# An antibody Fv against an OmpR/PhoB-type domain

The starting design is an antibody Fv that meets its target mainly through CDR-L2 and the framework beside it, with CDR-H3 alongside. The target is an OmpR/PhoB-type domain-containing protein from Paraburkholderia acidicola, possibly just one domain of it. All structures and binding outcomes here are computed predictions, and none comes from an assay.

Target sequence: MRLVHDEAGSGSQHEQHVVSTRRAFGEIEFDPTNRSVLRNGVAVRLTRRQFNLAFLLFLHLGGPVSRTMIRDVVWPETFNTQSRTVDTHVCLVRAKLDLYPDSGFRLMSLYGYGYRLERVDEDHA

Starting design: VH: EVQLVESGGGLVQPGGSLRLSCAASGFSITDGEIHWVRQAPGKGLEWVGLIYPSKGKTIYDPKFQDRATISADNSKNTAYLQMNSLRAEDTAVYYCARGFSMTIIYWGQGTLVTVSS VL: DIQMTQSPSSLSASVGDRVTITCRASRDISGHLNWYQQKPGKAPKVLIYYLYYSLEGVPSRFSGSGSGTDYTLTISSLQPEDFATYYCLQNYSKPVTFGQGTKVEIK

Structure prediction before any mutation:
Amino acid sequence: MRLVHDEAGSGSQHEQHVVSTRRAFGEIEFDPTNRSVLRNGVAVRLTRRQFNLAFLLFLHLGGPVSRTMIRDVVWPETFNTQSRTVDTHVCLVRAKLDLYPDSGFRLMSLYGYGYRLERVDEDHA
Amino acid sequence: EVQLVESGGGLVQPGGSLRLSCAASGFSITDGEIHWVRQAPGKGLEWVGLIYPSKGKTIYDPKFQDRATISADNSKNTAYLQMNSLRAEDTAVYYCARGFSMTIIYWGQGTLVTVSS
Amino acid sequence: DIQMTQSPSSLSASVGDRVTITCRASRDISGHLNWYQQKPGKAPKVLIYYLYYSLEGVPSRFSGSGSGTDYTLTISSLQPEDFATYYCLQNYSKPVTFGQGTKVEIK
Repeated sequence: MRLVHDEAGSGSQHEQHVVSTRRAFGEIEFDPTNRSVLRNGVAVRLTRRQFNLAFLLFLHLGGPVSRTMIRDVVWPETFNTQSRTVDTHVCLVRAKLDLYPDSGFRLMSLYGYGYRLERVDEDHA
Repeated sequence: EVQLVESGGGLVQPGGSLRLSCAASGFSITDGEIHWVRQAPGKGLEWVGLIYPSKGKTIYDPKFQDRATISADNSKNTAYLQMNSLRAEDTAVYYCARGFSMTIIYWGQGTLVTVSS
Repeated sequence: DIQMTQSPSSLSASVGDRVTITCRASRDISGHLNWYQQKPGKAPKVLIYYLYYSLEGVPSRFSGSGSGTDYTLTISSLQPEDFATYYCLQNYSKPVTFGQGTKVEIK
């Protein structure tokens, strides 16, 4: 299972710098070092929790992420009553990053389990 | 505030046994896992094992499995490490730590066990 | 068991330097890599968990990267409080195992 693609497709000055932590998923690019995200080159303002949740979902693109894993990764210091908080944050991330089929992604609820982010690619045509 | 406080360290004789306590506050130990990690003076970190207190399941590094026992008392929000057949190389600071999904997040401050020769 | 080998074992650096520490697993750990900082006489603390994540309060100069068997902790601009020993931990398979540590010292 590949967690991250190492292909550095940004930046034209590749010989001067060796390592980039940025991660691109089509039109969406995460920078975990600066905790920023771009959609089609435009910054999307996320809270720290929203960023961590969004990035977790994209790192598992195509695979399921349980509510327990979301809670543990995003709220490692928080206890109890997190199901509603998780669901609210998922809704905010979906809206802010425009994660709908018309925009190339489907963020699905997996009843009784968690969530799955899928790419809705036009390659099927 | 998440806190873990280890106790029960001190001087023990070779061949002896000890029982360390890890008192947790600010969270329920049944919410995840409690790990034990040790560090000999001047040396690196060495994982001993863990318990999932909600189900009582334990997992050990094989090198400790025949002489270490990890347990928990959920009513006291406390985990324990019992170690038997102590030797000089068991001299170390012993840490307990809170984790999730095998990921260690919060550490206690440790308790020193000295096995005198 | 998965063996974790850190390099270098120690390094000397100046404040402001970019520092990289590597951790190599004996087999693929699929990003299940964590980093800890330990100052003398203190307990370790988590810097990076699940390769990329950190708790509130951890400075942004710390970042994790890597895949497969090769992982890197980067300190983009070393600060005086960063002189410490750093450990990686794999949590892909049981038993979880630490690297041997990398001591970062003032030059």

Binder residues carry H: for the heavy chain or L: for the light chain, numbered sequentially along each. Residues without a prefix belong to the target.

L:Y49, L:Y50, L:Y52 and L:Y53 lie against a largely hydrophobic, helical surface that includes F55, L56, L59, M69 and V73. Next to them, L:S54 hydrogen-bonds to R35 and R48. The heavy chain covers D72 and the loop bearing P76, E77 and F79. Each mutant is made from, and compared with, the best design so far, called the working design.

## The light-chain tyrosines

The first mutant is H:G26->L/L:Y49->F. H:G26, in CDR-H1, has no steady target contact, while framework residue L:Y49 hydrogen-bonds to the V73 backbone and packs against V73 and P76. In this variant, the binder's predicted hold on the target is far weaker, and the pair is discarded. No reliable pose emerges. Phenylalanine lacks the hydroxyl for that backbone bond, a plausible cost, but replacing a glycine could also strain CDR-H1.

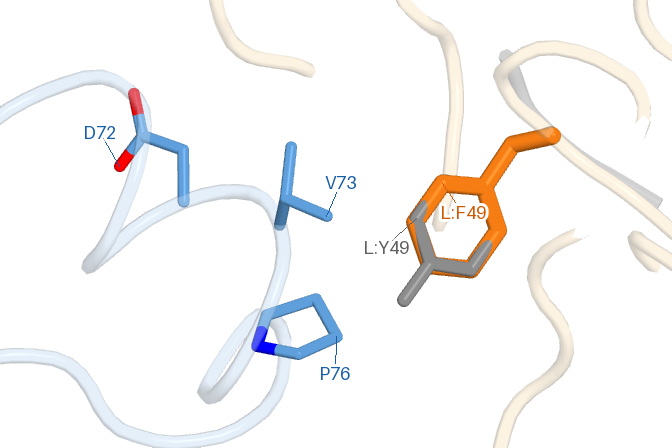
L:Y49->F near D72, V73 and P76, with the old side chain in gray, the new one in orange and target residues in blue. Throughout, dashed lines are the polar contacts of just the one model drawn; the discussion ignores those that don't recur across predictions.

L:Y53->F removes the hydroxyl from a CDR-L2 residue that packs against N52, L56 and V73 and hydrogen-bonds to the L56 backbone. Predicted binding improves, and this mutant becomes the working design. The hydrogen bond goes, but the ring keeps its packing partners and adds F55 and L59. The likely reason is that a wholly nonpolar ring settles better among these hydrophobic side chains.

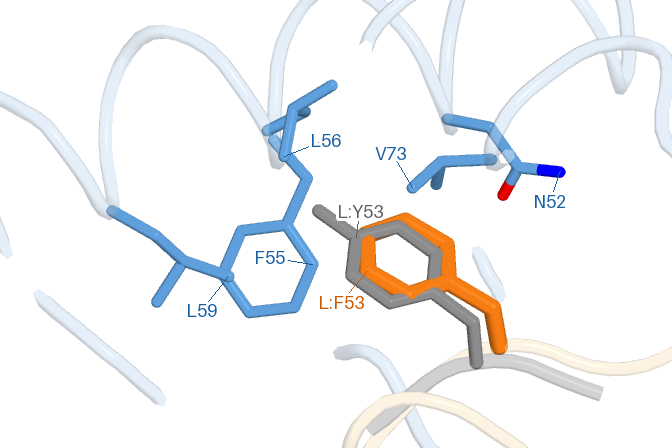
L:Y53->F among N52, F55, L56, L59 and V73.

L:Y52->F makes the same change one position earlier, where the tyrosine hydrogen-bonds to R23 and rests on P32, F55 and L59. Grafting it onto the working design greatly loosens the modelled grip, so the tyrosine stays. The mutant has no dependable pose. Since only the hydroxyl is removed, its bond to R23 probably helps anchor the loop. Adjacent tyrosines can thus have quite different needs, depending on what surrounds the tip of each ring.

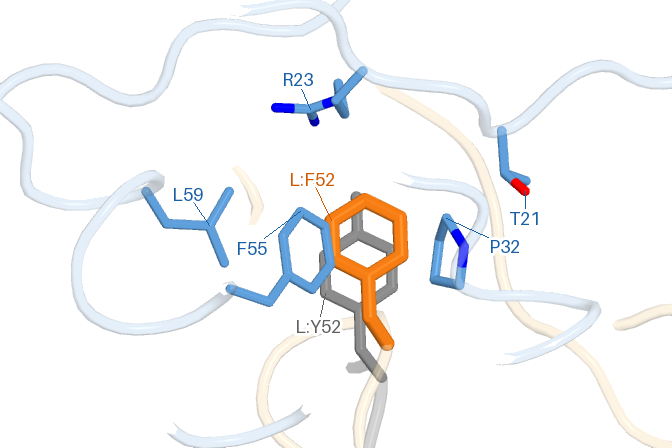
L:Y52->F with T21, R23, P32, F55 and L59.

## The edge at R35 and R48

H:S101->N/L:S54->E replaces two serines. H:S101, in CDR-H3, makes no consistent contact. In the working design, L:S54 hydrogen-bonds to R35 and, through its backbone, to R48. The variant is dropped, as it is predicted to bind far worse. L:E54 forms a salt bridge with R35 and keeps the backbone bond, while H:N101 only grazes M69 and D72. These contacts do not explain the decline, and either substitution could be responsible.

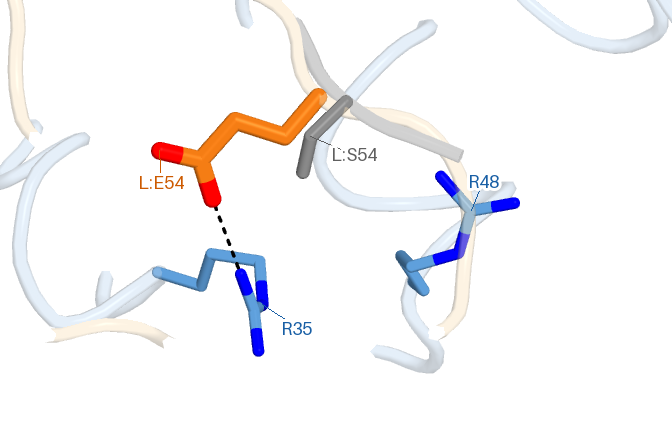
L:S54->E beside R35 and R48.

L:S54->D puts a shorter acid in place of the same serine by R35 and R48, with no other substitution. The computed hold is far weaker, and the serine is retained. L:D54 makes salt bridges with R35 and R48, but the pose shifts. L:L55 loses its backbone bond to R48, and H:D31 comes away from F79. Pairing an acid with these arginines seems to cost more in overall fit than it returns, although the glutamate mutant suggests a shift need not be the only problem.

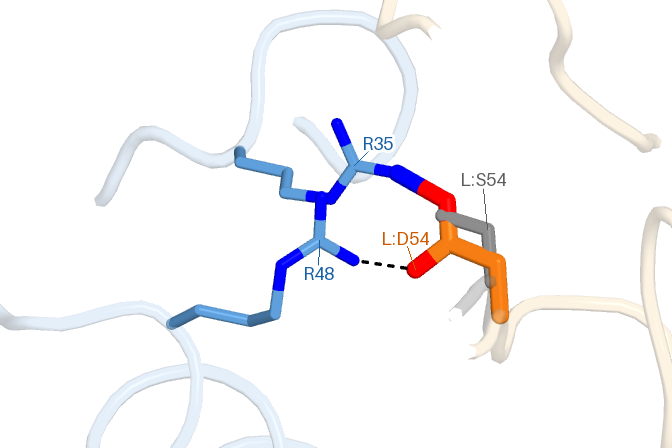
L:S54->D beside R35 and R48.

## Around M69, V73 and F79

In H:S28->N/L:Y49->H, the CDR-H1 serine only brushes F79, and the tyrosine is the one that packs on V73 and P76 and bonds to the V73 backbone. Predicted binding worsens sharply, and neither substitution is kept. H:N28 still just brushes F79. L:H49 preserves the backbone bond and the P76 contact but no longer packs on V73. Elsewhere, H:S101 gains a hydrogen bond to D72, H:I105 meets P76 and L:L55 meets E77, while H:R98 loses its bond to the P76 backbone. Position 49 may need both a hydrogen-bond donor and a large ring, though neither mutant changes it alone.

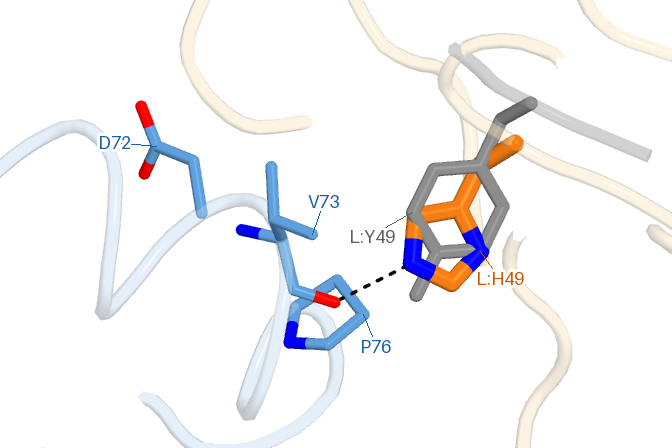
L:Y49->H near D72, V73 and P76.

H:S101->Y places a large aromatic residue where the CDR-H3 serine has no steady contact. Adding it loosens the predicted grip, so the working design stands. The tyrosine hydrogen-bonds to S66 and the M69 backbone, and packs against M69. The new contacts look favorable and leave the loss unexplained.

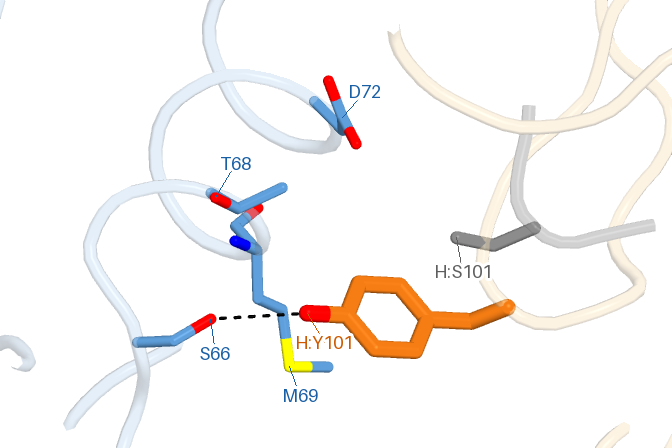
H:S101->Y with S66, T68, M69 and D72.

H:D31->N/L:Y50->V alters a CDR-H1 aspartate that lies against F79 and a CDR-L2 tyrosine that lies against M69. This variant is set aside, with much worse binding predicted. It yields no trustworthy pose. A short, branched valine may be unable to reach the surface that the ring covers, but the aspartate's charge is removed at the same time.

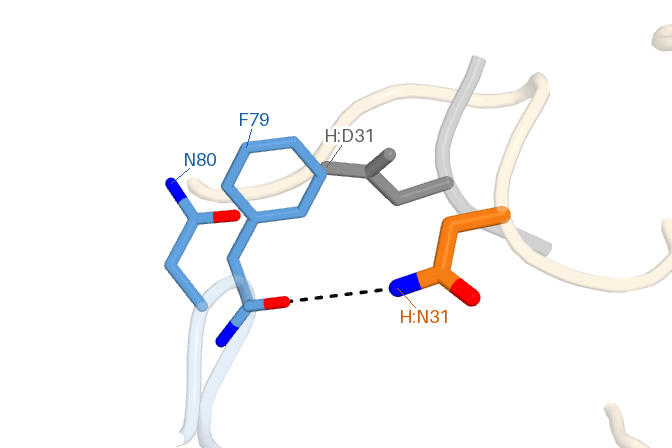
H:D31->N near F79 and N80.

L:F53->H changes the ring that sits among N52, F55, L56, L59 and V73. The binder's expected hold is much weaker, and phenylalanine remains. The prediction does not settle on a pose. Histidine is smaller and more polar, so the order at this position, phenylalanine over tyrosine over histidine, fits a preference for a nonpolar ring.

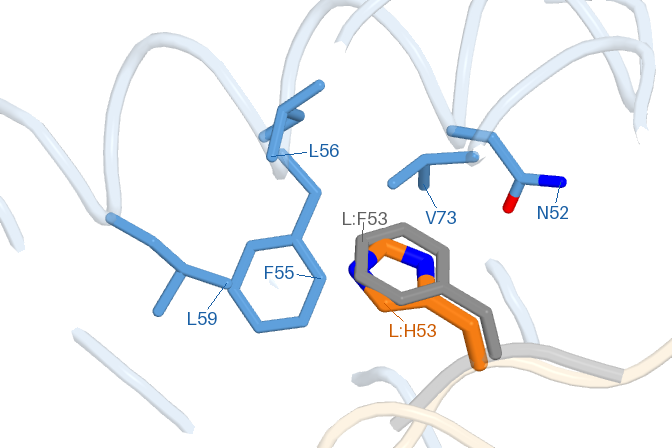
L:F53->H, laid onto the working design's pose, among N52, F55, L56, L59 and V73.

H:D31->N/L:Y50->R returns to the aspartate on F79 and the tyrosine on M69. Modelled binding worsens, and the pair is not carried forward. H:N31 still packs on F79, but L:R50 makes only glancing contact with M69 and V73. H:F100 gains F79 and H:S101 bonds to D72, while H:F27 leaves F79 and H:R98 loses its bond to the P76 backbone. The valine mutant shares H:D31->N, so in that background arginine is the better tolerated at position 50, perhaps because it is longer. The cost of H:D31->N itself is unknown.

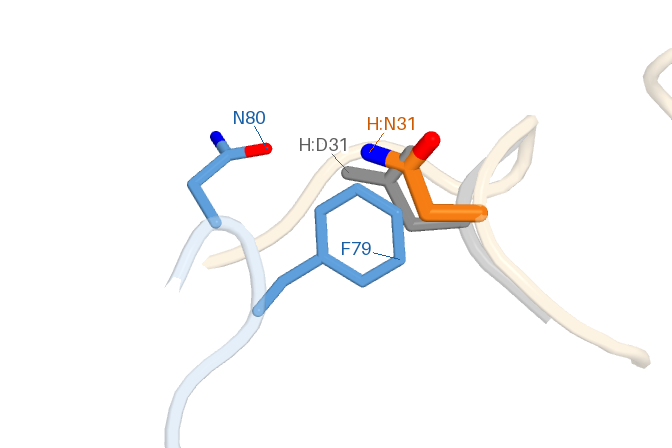
H:D31->N near F79 and N80 in the mutant that also carries L:Y50->R.

## CDR-L2 and the surrounding loops

L:Y52->L/L:S54->D replaces the tyrosine that bonds to R23 and packs on P32, F55 and L59, together with the serine that bonds to R35 and R48. Grafting these on greatly weakens the predicted grip, and both are rejected. No credible pose is found. The aspartate is already unfavorable alone, so the leucine's share is uncertain, though like phenylalanine it cannot hydrogen-bond to R23.

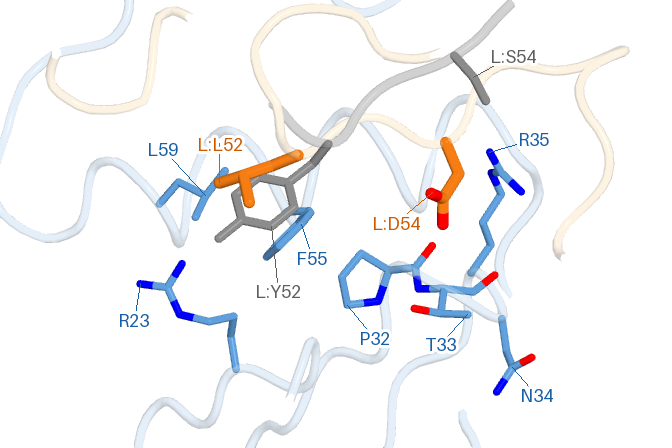
L:Y52->L/L:S54->D, laid onto the working design's pose, with R23, P32, T33, N34, R35, F55 and L59.

H:S28->T/L:G31->L changes the serine that skims F79 and a CDR-L1 glycine with no steady target contact. The variant is a keeper, predicted to bind better, and becomes the working design. Neither new side chain touches the target consistently. H:S101 gains a hydrogen bond to D72 as H:R98 loses its bond to the P76 backbone, but that exchange also appears in poorer mutants. The contacts do not account for the gain, and neither substitution can be credited alone.

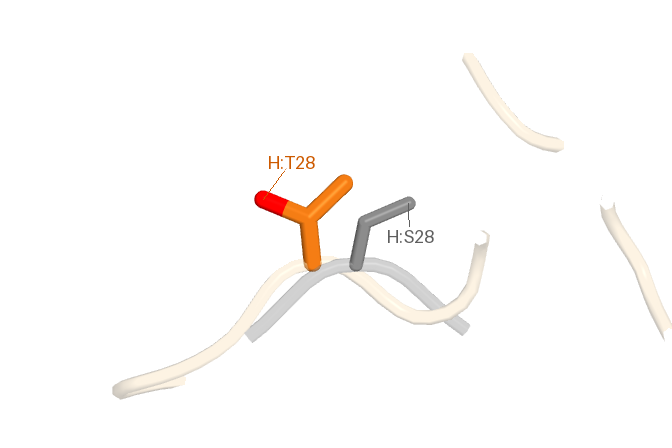
H:S28->T, with no target residue close enough to be drawn.

H:F100->L/H:I104->L lies within CDR-H3. H:F100 packs against D72, P76 and F79, whereas H:I104 has no stable contact. The predicted hold is stronger, and both substitutions join the working design. H:L100 keeps D72 and P76 but gives up F79, and H:L104 stays clear of the target. H:D31 now forms a salt bridge with R71, and H:S101 adds packing and a backbone hydrogen bond to D72. The smaller residue at position 100 may let the heavy chain sit closer to this helix, although H:L104 could equally be reshaping the loop.

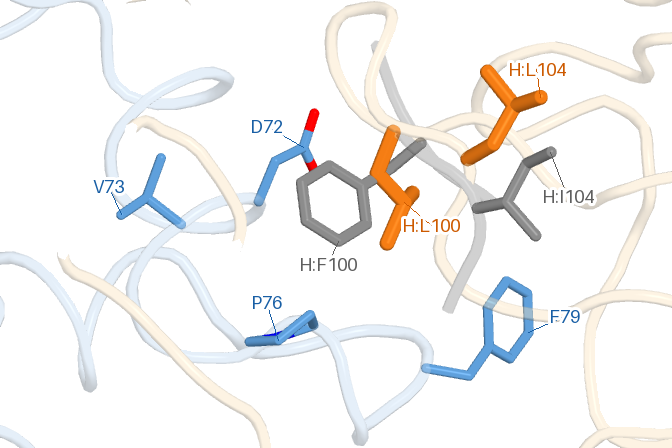
H:F100->L/H:I104->L with D72, V73, P76 and F79.

L:Y50->K/L:L55->E introduces two charges into CDR-L2. By now L:Y50 packs on L56, H60 and M69 and hydrogen-bonds to H60, while L:L55 rests on P76 and E77. Computed binding worsens greatly, and the working design is unchanged. The mutant has no reliable pose. Lysine gives up the ring's broad packing and glutamate would sit near the like charge of E77, so either or both may be at fault.

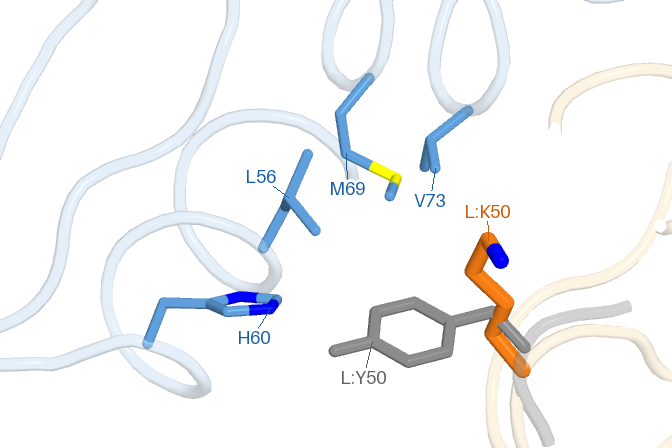
L:Y50->K with L56, H60, M69 and V73.

## The resulting complex

The best design overall carries H:S28->T/H:F100->L/H:I104->L/L:G31->L/L:Y53->F. It is predicted to bind far better than the start, and its interface is modelled with confidence.

Final design: VH: EVQLVESGGGLVQPGGSLRLSCAASGFTITDGEIHWVRQAPGKGLEWVGLIYPSKGKTIYDPKFQDRATISADNSKNTAYLQMNSLRAEDTAVYYCARGLSMTLIYWGQGTLVTVSS VL: DIQMTQSPSSLSASVGDRVTITCRASRDISLHLNWYQQKPGKAPKVLIYYLYFSLEGVPSRFSGSGSGTDYTLTISSLQPEDFATYYCLQNYSKPVTFGQGTKVEIK

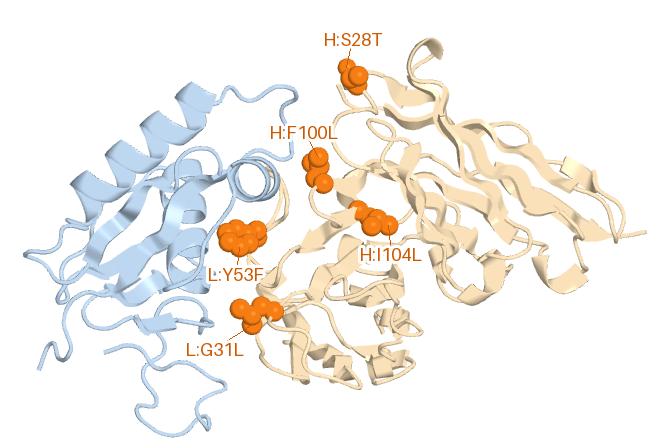
The whole final complex, with the target in pale blue, the binder in pale orange and side chains that differ from the start as orange spheres.

## What the target asks of a binder

The predictions favor an aromatic light-chain core on the helical surface. The clearest preferences are phenylalanine at L:53, against F55, L56, L59 and V73, and tyrosine at L:52, whose hydroxyl reaches R23. Tyrosines at L:49, bonding to the V73 backbone, and L:50, covering L56, H60 and M69, also look worth keeping, as does leucine at L:55. That evidence comes only from paired substitutions. At L:54, a small neutral serine is favored beside R48.

On the heavy chain, the best model has leucine at H:100 against D72 and P76, serine at H:101 bonding to D72, and aspartate at H:31 paired with R71. H:F27 and H:T28 cover F79. H:L104 and L:L31 accompany predicted gains without steady contacts of their own.

The predictions argue against a polar ring at L:53, loss of the L:52 hydroxyl, an acid at L:54 and tyrosine at H:101. Those last two form new salt bridges or hydrogen bonds and are still expected to bind worse, so an added contact is useful only if the rest of the interface can accommodate it.